User: The site on this DUF6092 family protein from Bacillales sets a mixed chemical problem. Its helices present several arginines with acidic residues among them, and close by lie a tryptophan and tyrosines. The charged groups want opposite charges or hydrogen bonds, the rings want nonpolar cover, and one small binder has to supply both.

Target sequence: MTTSDTGNDRNQCSTREDEREKLRDFVAYTLTSARGLYREPLSYGPMRMVDALEKALALIASCGLSDPTMDATLGIIRENRWRAGTDPVGFAKALDDATVQLVRITVADEENS
Starting binder, 73 residues: MSEIDEELEEEFEDLIEELEELEEETSDPADKLELYYQIQHFRDVVEDPDLNNEHMKFLIEHVRHYLEEFRSQ

Predicted complex (target, then binder):
């Protein structure tokens, strides 16, 4: 079995200029998303924030700063992402569960410091 | 492998083409920048490997609503 992997995976920022460009892109995405929410049903706001959260965590990972505990919290949200449109009550519950998990992580960190 | 109904894919692409035309016609710089990032967002979301037909219908409704609101301003 021959491997045909000819593409290189670019998981990380290679320079400070690359990091700045990605951060500017994230800022522009986030700002225009907030502006665009005036043209979307109010119920779509939480989904847009989850999309922004995913982009932020991907950026953090590309800079080598991943946190497995935060990644686990995102996993809960990803598993429920599409429910924003099909099951808003269930989506709200998923956001509550992820938030409670984050609170538990924060409390545990403070107790260990 | 994603198996999305061809009719849904066509409807989505038609809506995105309408947004791209609107972006070209829009002269307000803030509106134009918003359209640019919104179009990229919709194109990114449709590439989700877990996307199914129900998700696609939701996305189409979202794009349609956004387009209608943009035109009614």

How does the starting binder divide that work?

Model: First, a caution: nothing here has been tested at the bench, and the structures and the binding outcomes alike are computed. In the starting model, D31 and E34 on the binder's second helix form salt bridges with the target's R35 and R39. Y37 on the same helix hydrogen-bonds to the target's D25. On the third helix, F58 packs against the target's Y44, W82 and G85. This design is the first template, and replacements are carried forward only when a trial is predicted to improve on it.

User: Trial 1 makes two replacements, V to L at position 45 and Y to R at position 66. V45, on the second helix, packs on the target's W82, and Y66, on the third, packs on its R39. What is the expected outcome relative to the template?

Model: Binding is predicted to be comparable, so the template stays as it was. L45 still covers W82. R66 gains a salt bridge with the target's E40 but sits close to R39 and R48, which are also positive. Attraction and repulsion may roughly cancel.

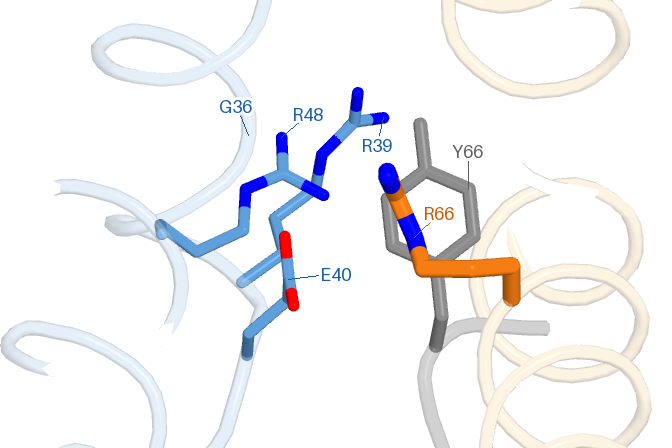
Y to R at position 66, with the old side chain in gray, the new one in orange and the target's G36, R39, E40 and R48 in blue. Each close-up shows one of several predicted models, with close polar atoms joined by dashes; some don't hold up in repeat predictions, and the text doesn't count them.

User: Trial 2 combines H to L at position 41, D to H at position 48 and F to T at position 58. H41 packs on the target's Y29, R48 and D51 and hydrogen-bonds to R48. D48, in the loop between the helices, has a salt bridge with R81 and a hydrogen bond to W82. F58 packs on Y44, W82 and G85. Do these replacements disrupt the association?

Model: Yes, the model predicts severe disruption, and the template is kept. It finds no placement reliable enough to read new contacts from. Threonine is much smaller than phenylalanine and has no ring to cover W82, which may contribute, but the three replacements can't be separated.

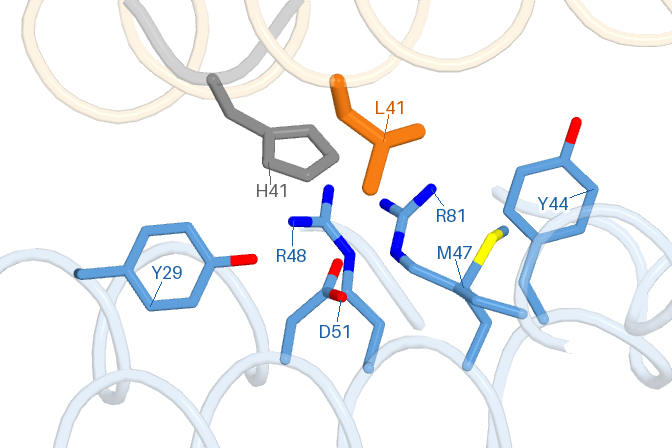
H to L at position 41, drawn with the target's Y29, Y44, M47, R48, D51 and R81.

User: Trial 3 places W at position 30 instead of A, K at position 38 instead of Q, and L at position 41 instead of H. All three are on the second helix. A30 gives a backbone hydrogen bond to the target's R35, Q38 hydrogen-bonds to E40 and R48, and H41 has the contacts just described. Does this help or harm?

Model: It harms binding, by prediction, though less drastically than trial 2. The template is unchanged. W30 only grazes R35. K38 forms a salt bridge with the target's E40 but lies near the positive R48. L41 still packs on R48 and D51, but it loses Y29 and, being nonpolar, can't replace the hydrogen bond. That loss may be part of the cost.

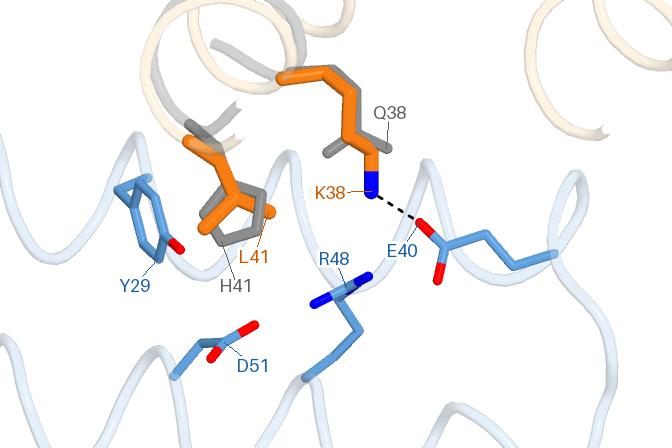
H to L at position 41 and Q to K at position 38, beside the target's Y29, E40, R48 and D51.

User: Trial 4 changes two neighbors on the second helix, L to R at position 33 and E to V at position 34. L33 packs on the target's T32. E34 packs on T32, R35 and G36 and forms salt bridges with R35 and R39. What outcome is expected?

Model: Binding is likely to be impaired, and by a wide margin, so neither replacement is kept. No dependable pose emerges, so there are no new contacts to describe. The pair adds a positive charge and removes a negative one beside the target's arginines, which is a plausible cause.

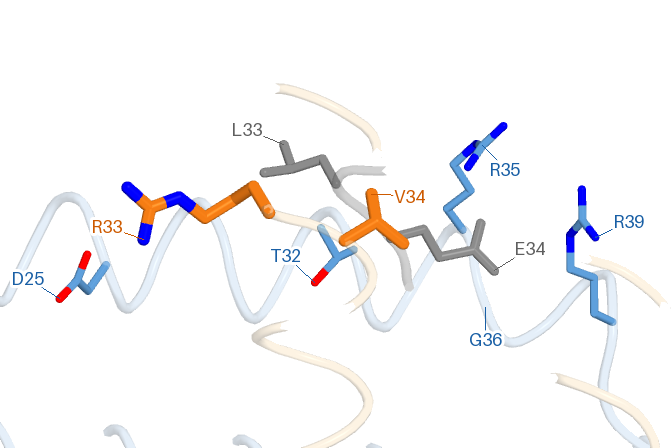
E to V at position 34 and L to R at position 33, with the target's D25, T32, R35, G36 and R39.

User: Trial 5 tries L to Q at position 33, Y to M at position 37 and F to L at position 70. L33 packs on the target's T32. Y37 hydrogen-bonds to D25 and packs on D25, A28, Y29 and T32. F70, on the third helix, packs on R39. Is the association disrupted?

Model: Yes, it is predicted to be clearly weaker, and the template stands. M37 still packs on A28, Y29 and T32 but loses D25, Q33 makes only slight contact with T32, and L70 remains on R39. Methionine has no hydroxyl to restore the hydrogen bond to D25, a likely contributor.

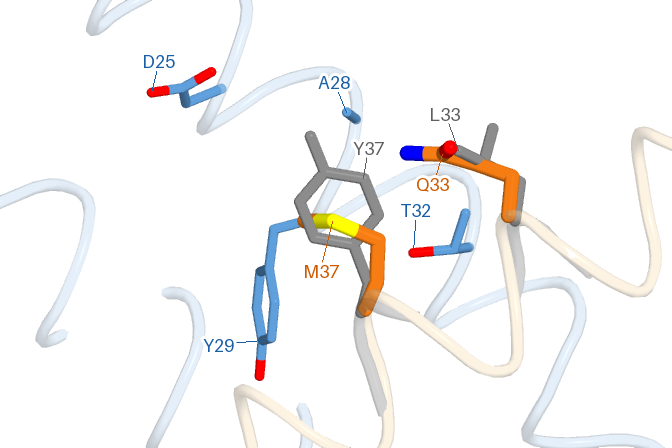
Y to M at position 37 and L to Q at position 33, near the target's D25, A28, Y29 and T32.

User: Trial 6 pairs D to N at position 31 with H to V at position 62. D31, on the second helix, has salt bridges with the target's R35 and R39. H62, on the third, hydrogen-bonds to E40 and packs on E40 and Y44. Help or harm?

Model: The pair helps, according to the prediction, and the gain is plain. Both replacements enter the template. N31 keeps a hydrogen bond to R35 in place of the salt bridges, and V62 packs on the target's P41 and Y44. A nonpolar valine suits those two neighbors. The contacts don't explain why losing the salt bridges is tolerated, and the two effects aren't isolated.

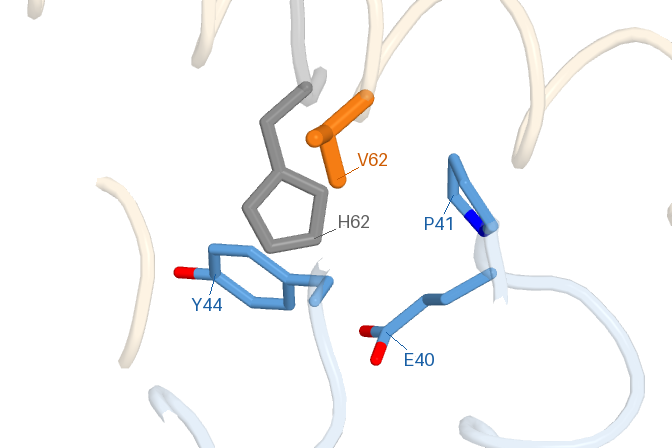
H to V at position 62, with the target's E40, P41 and Y44.

User: Trial 7 puts L at position 34 instead of E and Y at position 70 instead of F. In the new template, E34 packs on the target's T32 and R35 and has salt bridges with R35 and R39, while F70 packs on R39. What is expected?

Model: The result is likely comparable to the template, which is retained. L34 still packs on T32 and R35 without the salt bridges, and Y70 stays on R39. N31 loses its hydrogen bond to R35, while H41 gains one to the target's Y29. Contacts gained elsewhere may offset the lost charge pairs.

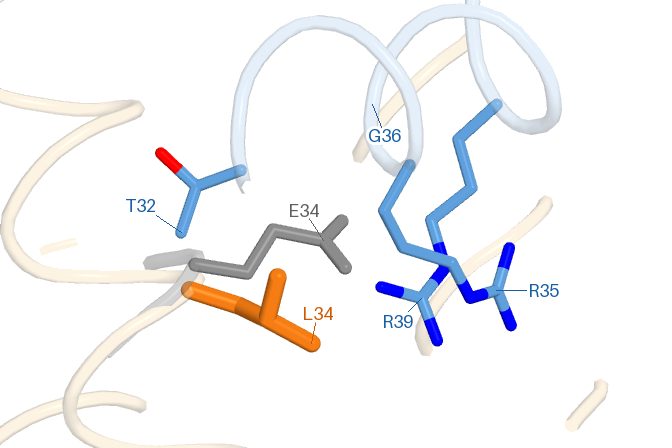
E to L at position 34, with the target's T32, R35, G36 and R39.

User: Trial 8 takes L to Q at position 51 and F to I at position 70. L51, in the loop, packs on the target's W82, and F70 packs on R39. Do these disrupt the association?

Model: No, it is predicted to be essentially unaffected, and nothing is carried forward. Q51 has no lasting contact with the target, and L59 also comes off W82. I70 still packs on R39. Perhaps the binder's other residues around W82 supply enough cover.

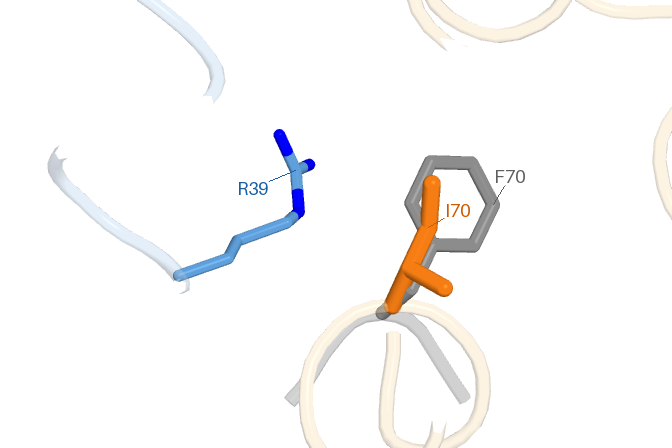
F to I at position 70, beside the target's R39.

User: Trial 9 offers F to W at position 42 and H to F at position 65. F42, on the second helix, packs on the target's Y44, and H65, on the third, packs on E40 and P41. Help or harm?

Model: Neither, as far as the model can tell, so the template holds. W42 hydrogen-bonds to Y44 instead of packing on it, and F65 adds R39 to its old contacts. Both positions keep an aromatic ring, which may be why so little changes.

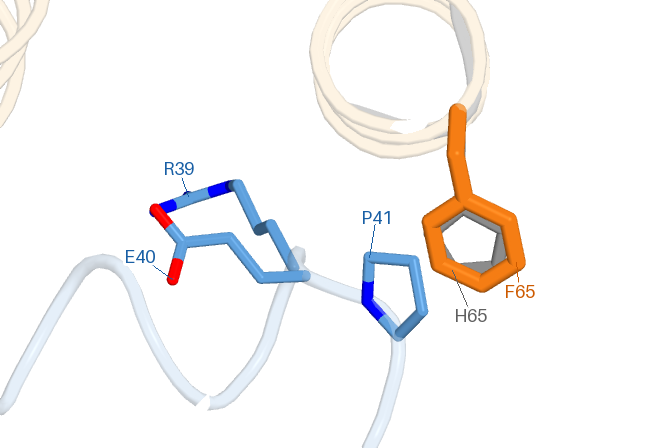
H to F at position 65, with the target's R39, E40 and P41.

User: Trial 10 reverses a charge with E to R at position 34 and adds F to L at position 58. E34 has its packing and salt bridges as before, and F58 packs on the target's Y44 and G85. How should binding compare?

Model: It is likely to be much worse than the template, which remains in place. R34 still packs on T32 and R35, but now with like charge near R35. L58 packs on P41 and Y44, and no longer on G85. Repulsion where there was a salt bridge is a likely cause, although the change at 58 may share the blame.

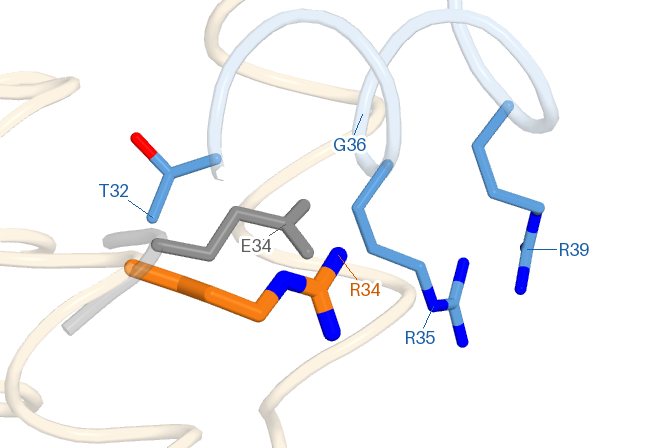
E to R at position 34, near the target's T32, R35, G36 and R39.

User: Trial 11 combines E to R at position 34, Q to P at position 38 and V to H at position 62. E34 has its salt bridges with the target's R35 and R39, Q38 hydrogen-bonds to E40 and R48, and V62 packs on P41 and Y44. Is the association disrupted?

Model: Yes, heavily, by prediction, and all three are dropped. The model gives no trustworthy view of the new contacts. Proline tends to break a helix, and R34 adds positive charge near arginines. Either could be responsible.

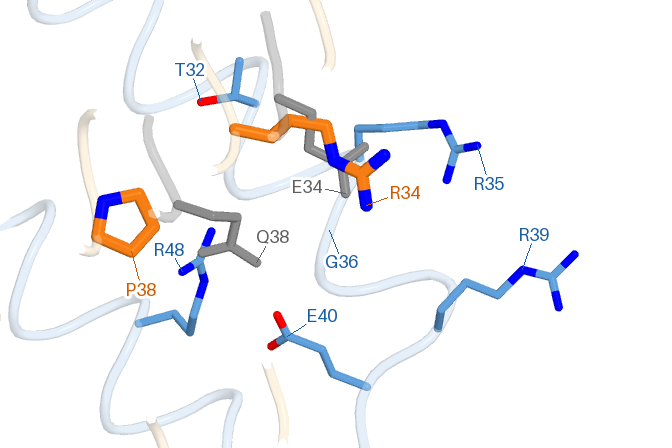
E to R at position 34 and Q to P at position 38, with the target's T32, R35, G36, R39, E40 and R48.

User: Trial 12 replaces H with F at position 55 and F with M at position 70, both on the third helix. H55 packs on the target's W82, and F70 on R39. Help or harm?

Model: These help, the model predicts, by a plain margin, and both join the template. F55 packs on the target's M47 as well as W82, while M70 stays on R39. Phenylalanine is less polar than histidine and suits those neighbors, though the pair wasn't split. The gain comes despite the loss of D48's hydrogen bond to W82.

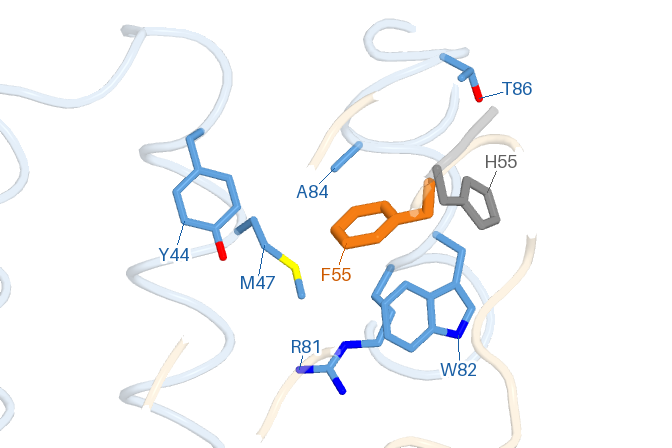
H to F at position 55, with the target's Y44, M47, R81, W82, A84 and T86.

User: Trial 13 brings in E to L at position 34, Q to W at position 38 and E to Y at position 54. E34 has its salt bridges with the target's R35 and R39, Q38 its hydrogen bonds to E40 and R48, and E54, on the third helix, only brushes T86. What is expected?

Model: Binding is likely to be far poorer, so the template is untouched. The predicted pose is too uncertain to show what the new side chains touch. Tryptophan is much bulkier than glutamine and may not fit at 38, but the trial doesn't isolate it.

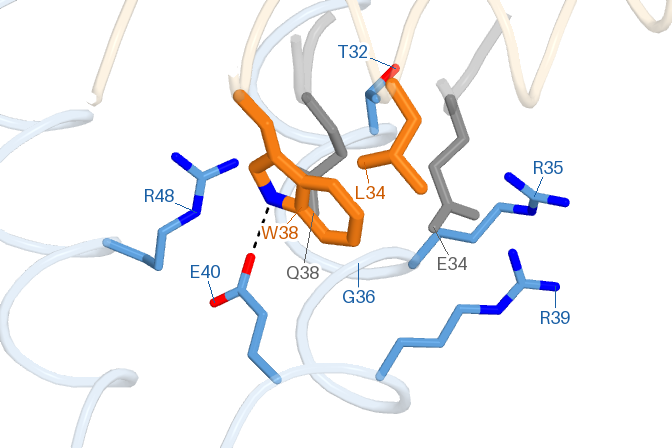
E to L at position 34 and Q to W at position 38, with the target's T32, R35, G36, R39, E40 and R48.

User: Trial 14 tries Q to S at position 38, F to Y at position 42 and L to I at position 51. Q38 hydrogen-bonds to the target's E40 and R48, F42 packs on Y44, and L51 packs on W82. Do they disrupt the association?

Model: No, the association is predicted to be clearly stronger, and all three are carried forward. S38 has only light contact with R48. Y42 stays on Y44 and gains a hydrogen bond to E40, and I51 still covers W82. Tyrosine keeps the ring and adds a polar group, which may help, but no single replacement can claim the gain.

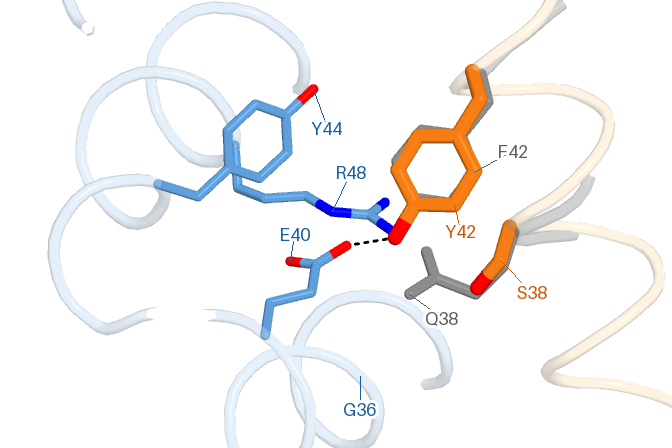
F to Y at position 42 and Q to S at position 38, near the target's G36, E40, Y44 and R48.

User: Trial 15 makes E to K at position 21, F to Y at position 58 and H to Q at position 65. E21, on the first helix, has no steady contact with the target. F58 packs on the target's S43, Y44 and G85, and H65 on E40 and P41. Help or harm?

Model: Neither, really, in the model's estimate, and the template stays. K21 also makes no steady contact. Y58 hydrogen-bonds to S43 and to the backbone of S43 and Y44, and Q65 hydrogen-bonds to the backbone of R39. A30's backbone hydrogen bond to R35 is lost, which may offset some of that.

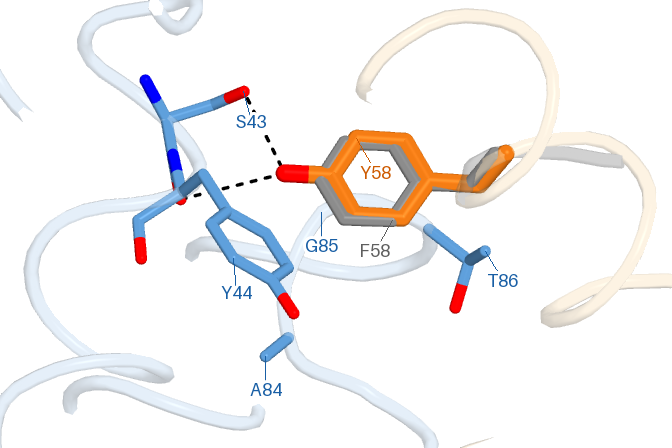
F to Y at position 58, with the target's S43, Y44, A84, G85 and T86.

User: Trial 16 lengthens one acid and neutralizes another, with D to E at position 50 and E to Q at position 61. D50, in the loop, packs on the target's W82 and gives it a backbone hydrogen bond. E61, on the third helix, has no steady contact. What is expected?

Model: Binding should be comparable, and the template is kept. E50 preserves both contacts with W82, and Q61 still touches nothing steadily. The contact at 50 uses the backbone, so a slightly longer side chain may matter little.

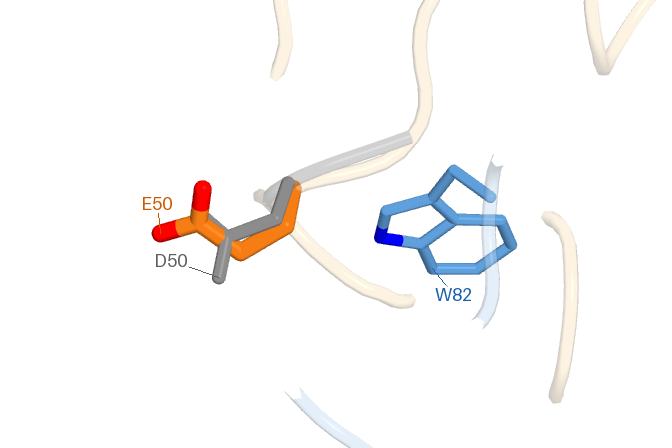
D to E at position 50, beside the target's W82.

User: Trial 17 repeats F to Y at position 58 and H to Q at position 65, this time leaving E21 alone. The old contacts are those given in trial 15. Is the association disrupted?

Model: No, it is again predicted to be about the same, with no change to the template. Y58 and Q65 make the same hydrogen bonds as before, and A30's is again lost. So K21 had no visible effect in trial 15, as might be expected of a residue away from the target.

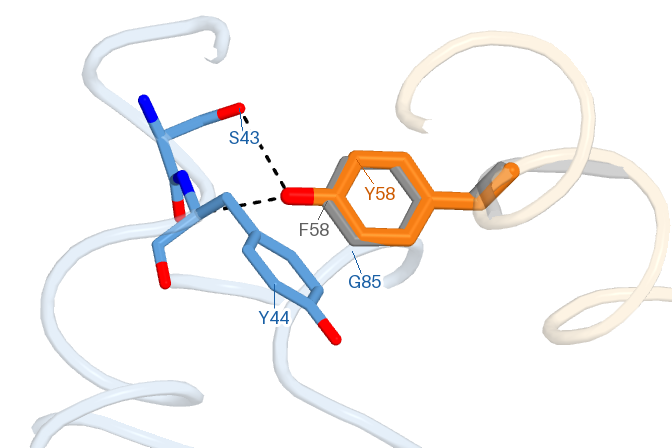
F to Y at position 58, with the target's S43, Y44 and G85.

User: Trial 18 sets H to V at position 41 and Q to E at position 73. H41 now hydrogen-bonds to the target's Y29, Y44 and D51 and packs on those three and R48. Q73, in the loop at the binder's end, hydrogen-bonds to R39. Help or harm?

Model: They harm binding, the model predicts, by a plain margin, and the template survives. V41 packs only on Y29, and E73 has no steady contact. Valine is smaller and can't hydrogen-bond through its side chain, which probably accounts for some of the loss.

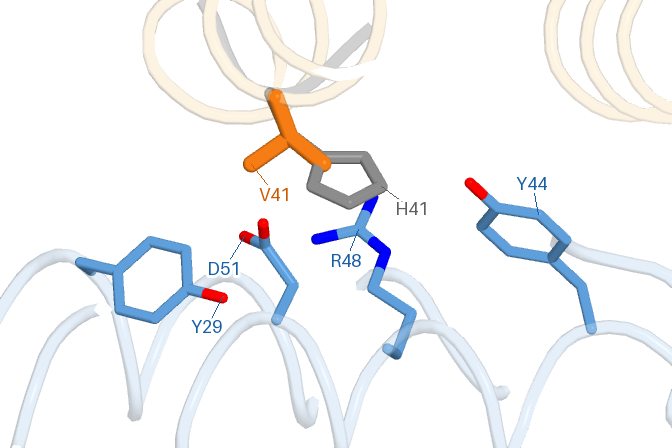
H to V at position 41, with the target's Y29, Y44, R48 and D51.

User: Which design is best overall, then?

Model: It is the template left by trial 14, with N31, S38, Y42, I51, F55, V62 and M70. It is predicted to bind far better than the start.

Best design: MSEIDEELEEEFEDLIEELEELEEETSDPANKLELYYSIQHYRDVVEDPDINNEFMKFLIEVVRHYLEEMRSQ

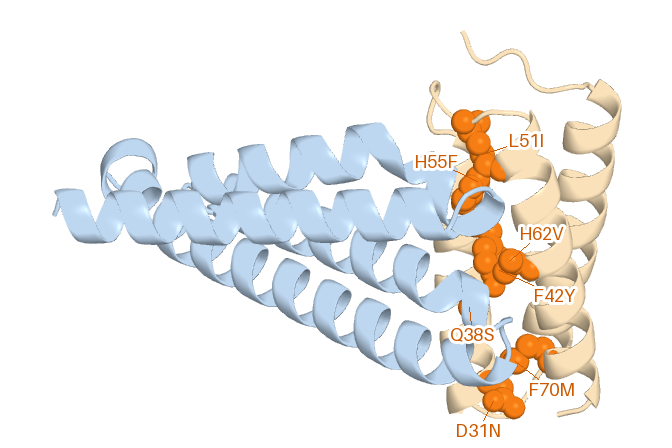
The whole complex, with the target in pale blue, the binder in pale orange and the side chains that differ from the start as orange spheres.

User: What does this target want from a binder?

Model: The predictions favor polar and acidic groups on the second helix, facing the target's arginines. E34 is the best choice seen there: leucine was tolerated in one combination, but both trials with arginine fared far worse. N31 is enough beside R35. Keep Y37 for D25 and H41 for its hydrogen bonds, since every combination replacing either one lost ground. At 38, a small serine came with a gain, while lysine, proline and tryptophan all appeared in losing sets.

Around W82, M47 and Y44, the predictions favor nonpolar and aromatic cover: V45, I51, F55 and F58, with V62 against P41 and Y44. At 58, tyrosine does as well as phenylalanine, while threonine and leucine came only in much weaker designs. Y42 serves both needs, packing on Y44 and reaching E40. Positions 65 and 70 look forgiving, 70 mainly among nonpolar or aromatic side chains.

Avoid adding positive charge near R35 and R39, or trading H41 for a plain nonpolar side chain. Most replacements were tried together, so these are leanings at single positions, and whether any of these designs truly binds is still unknown.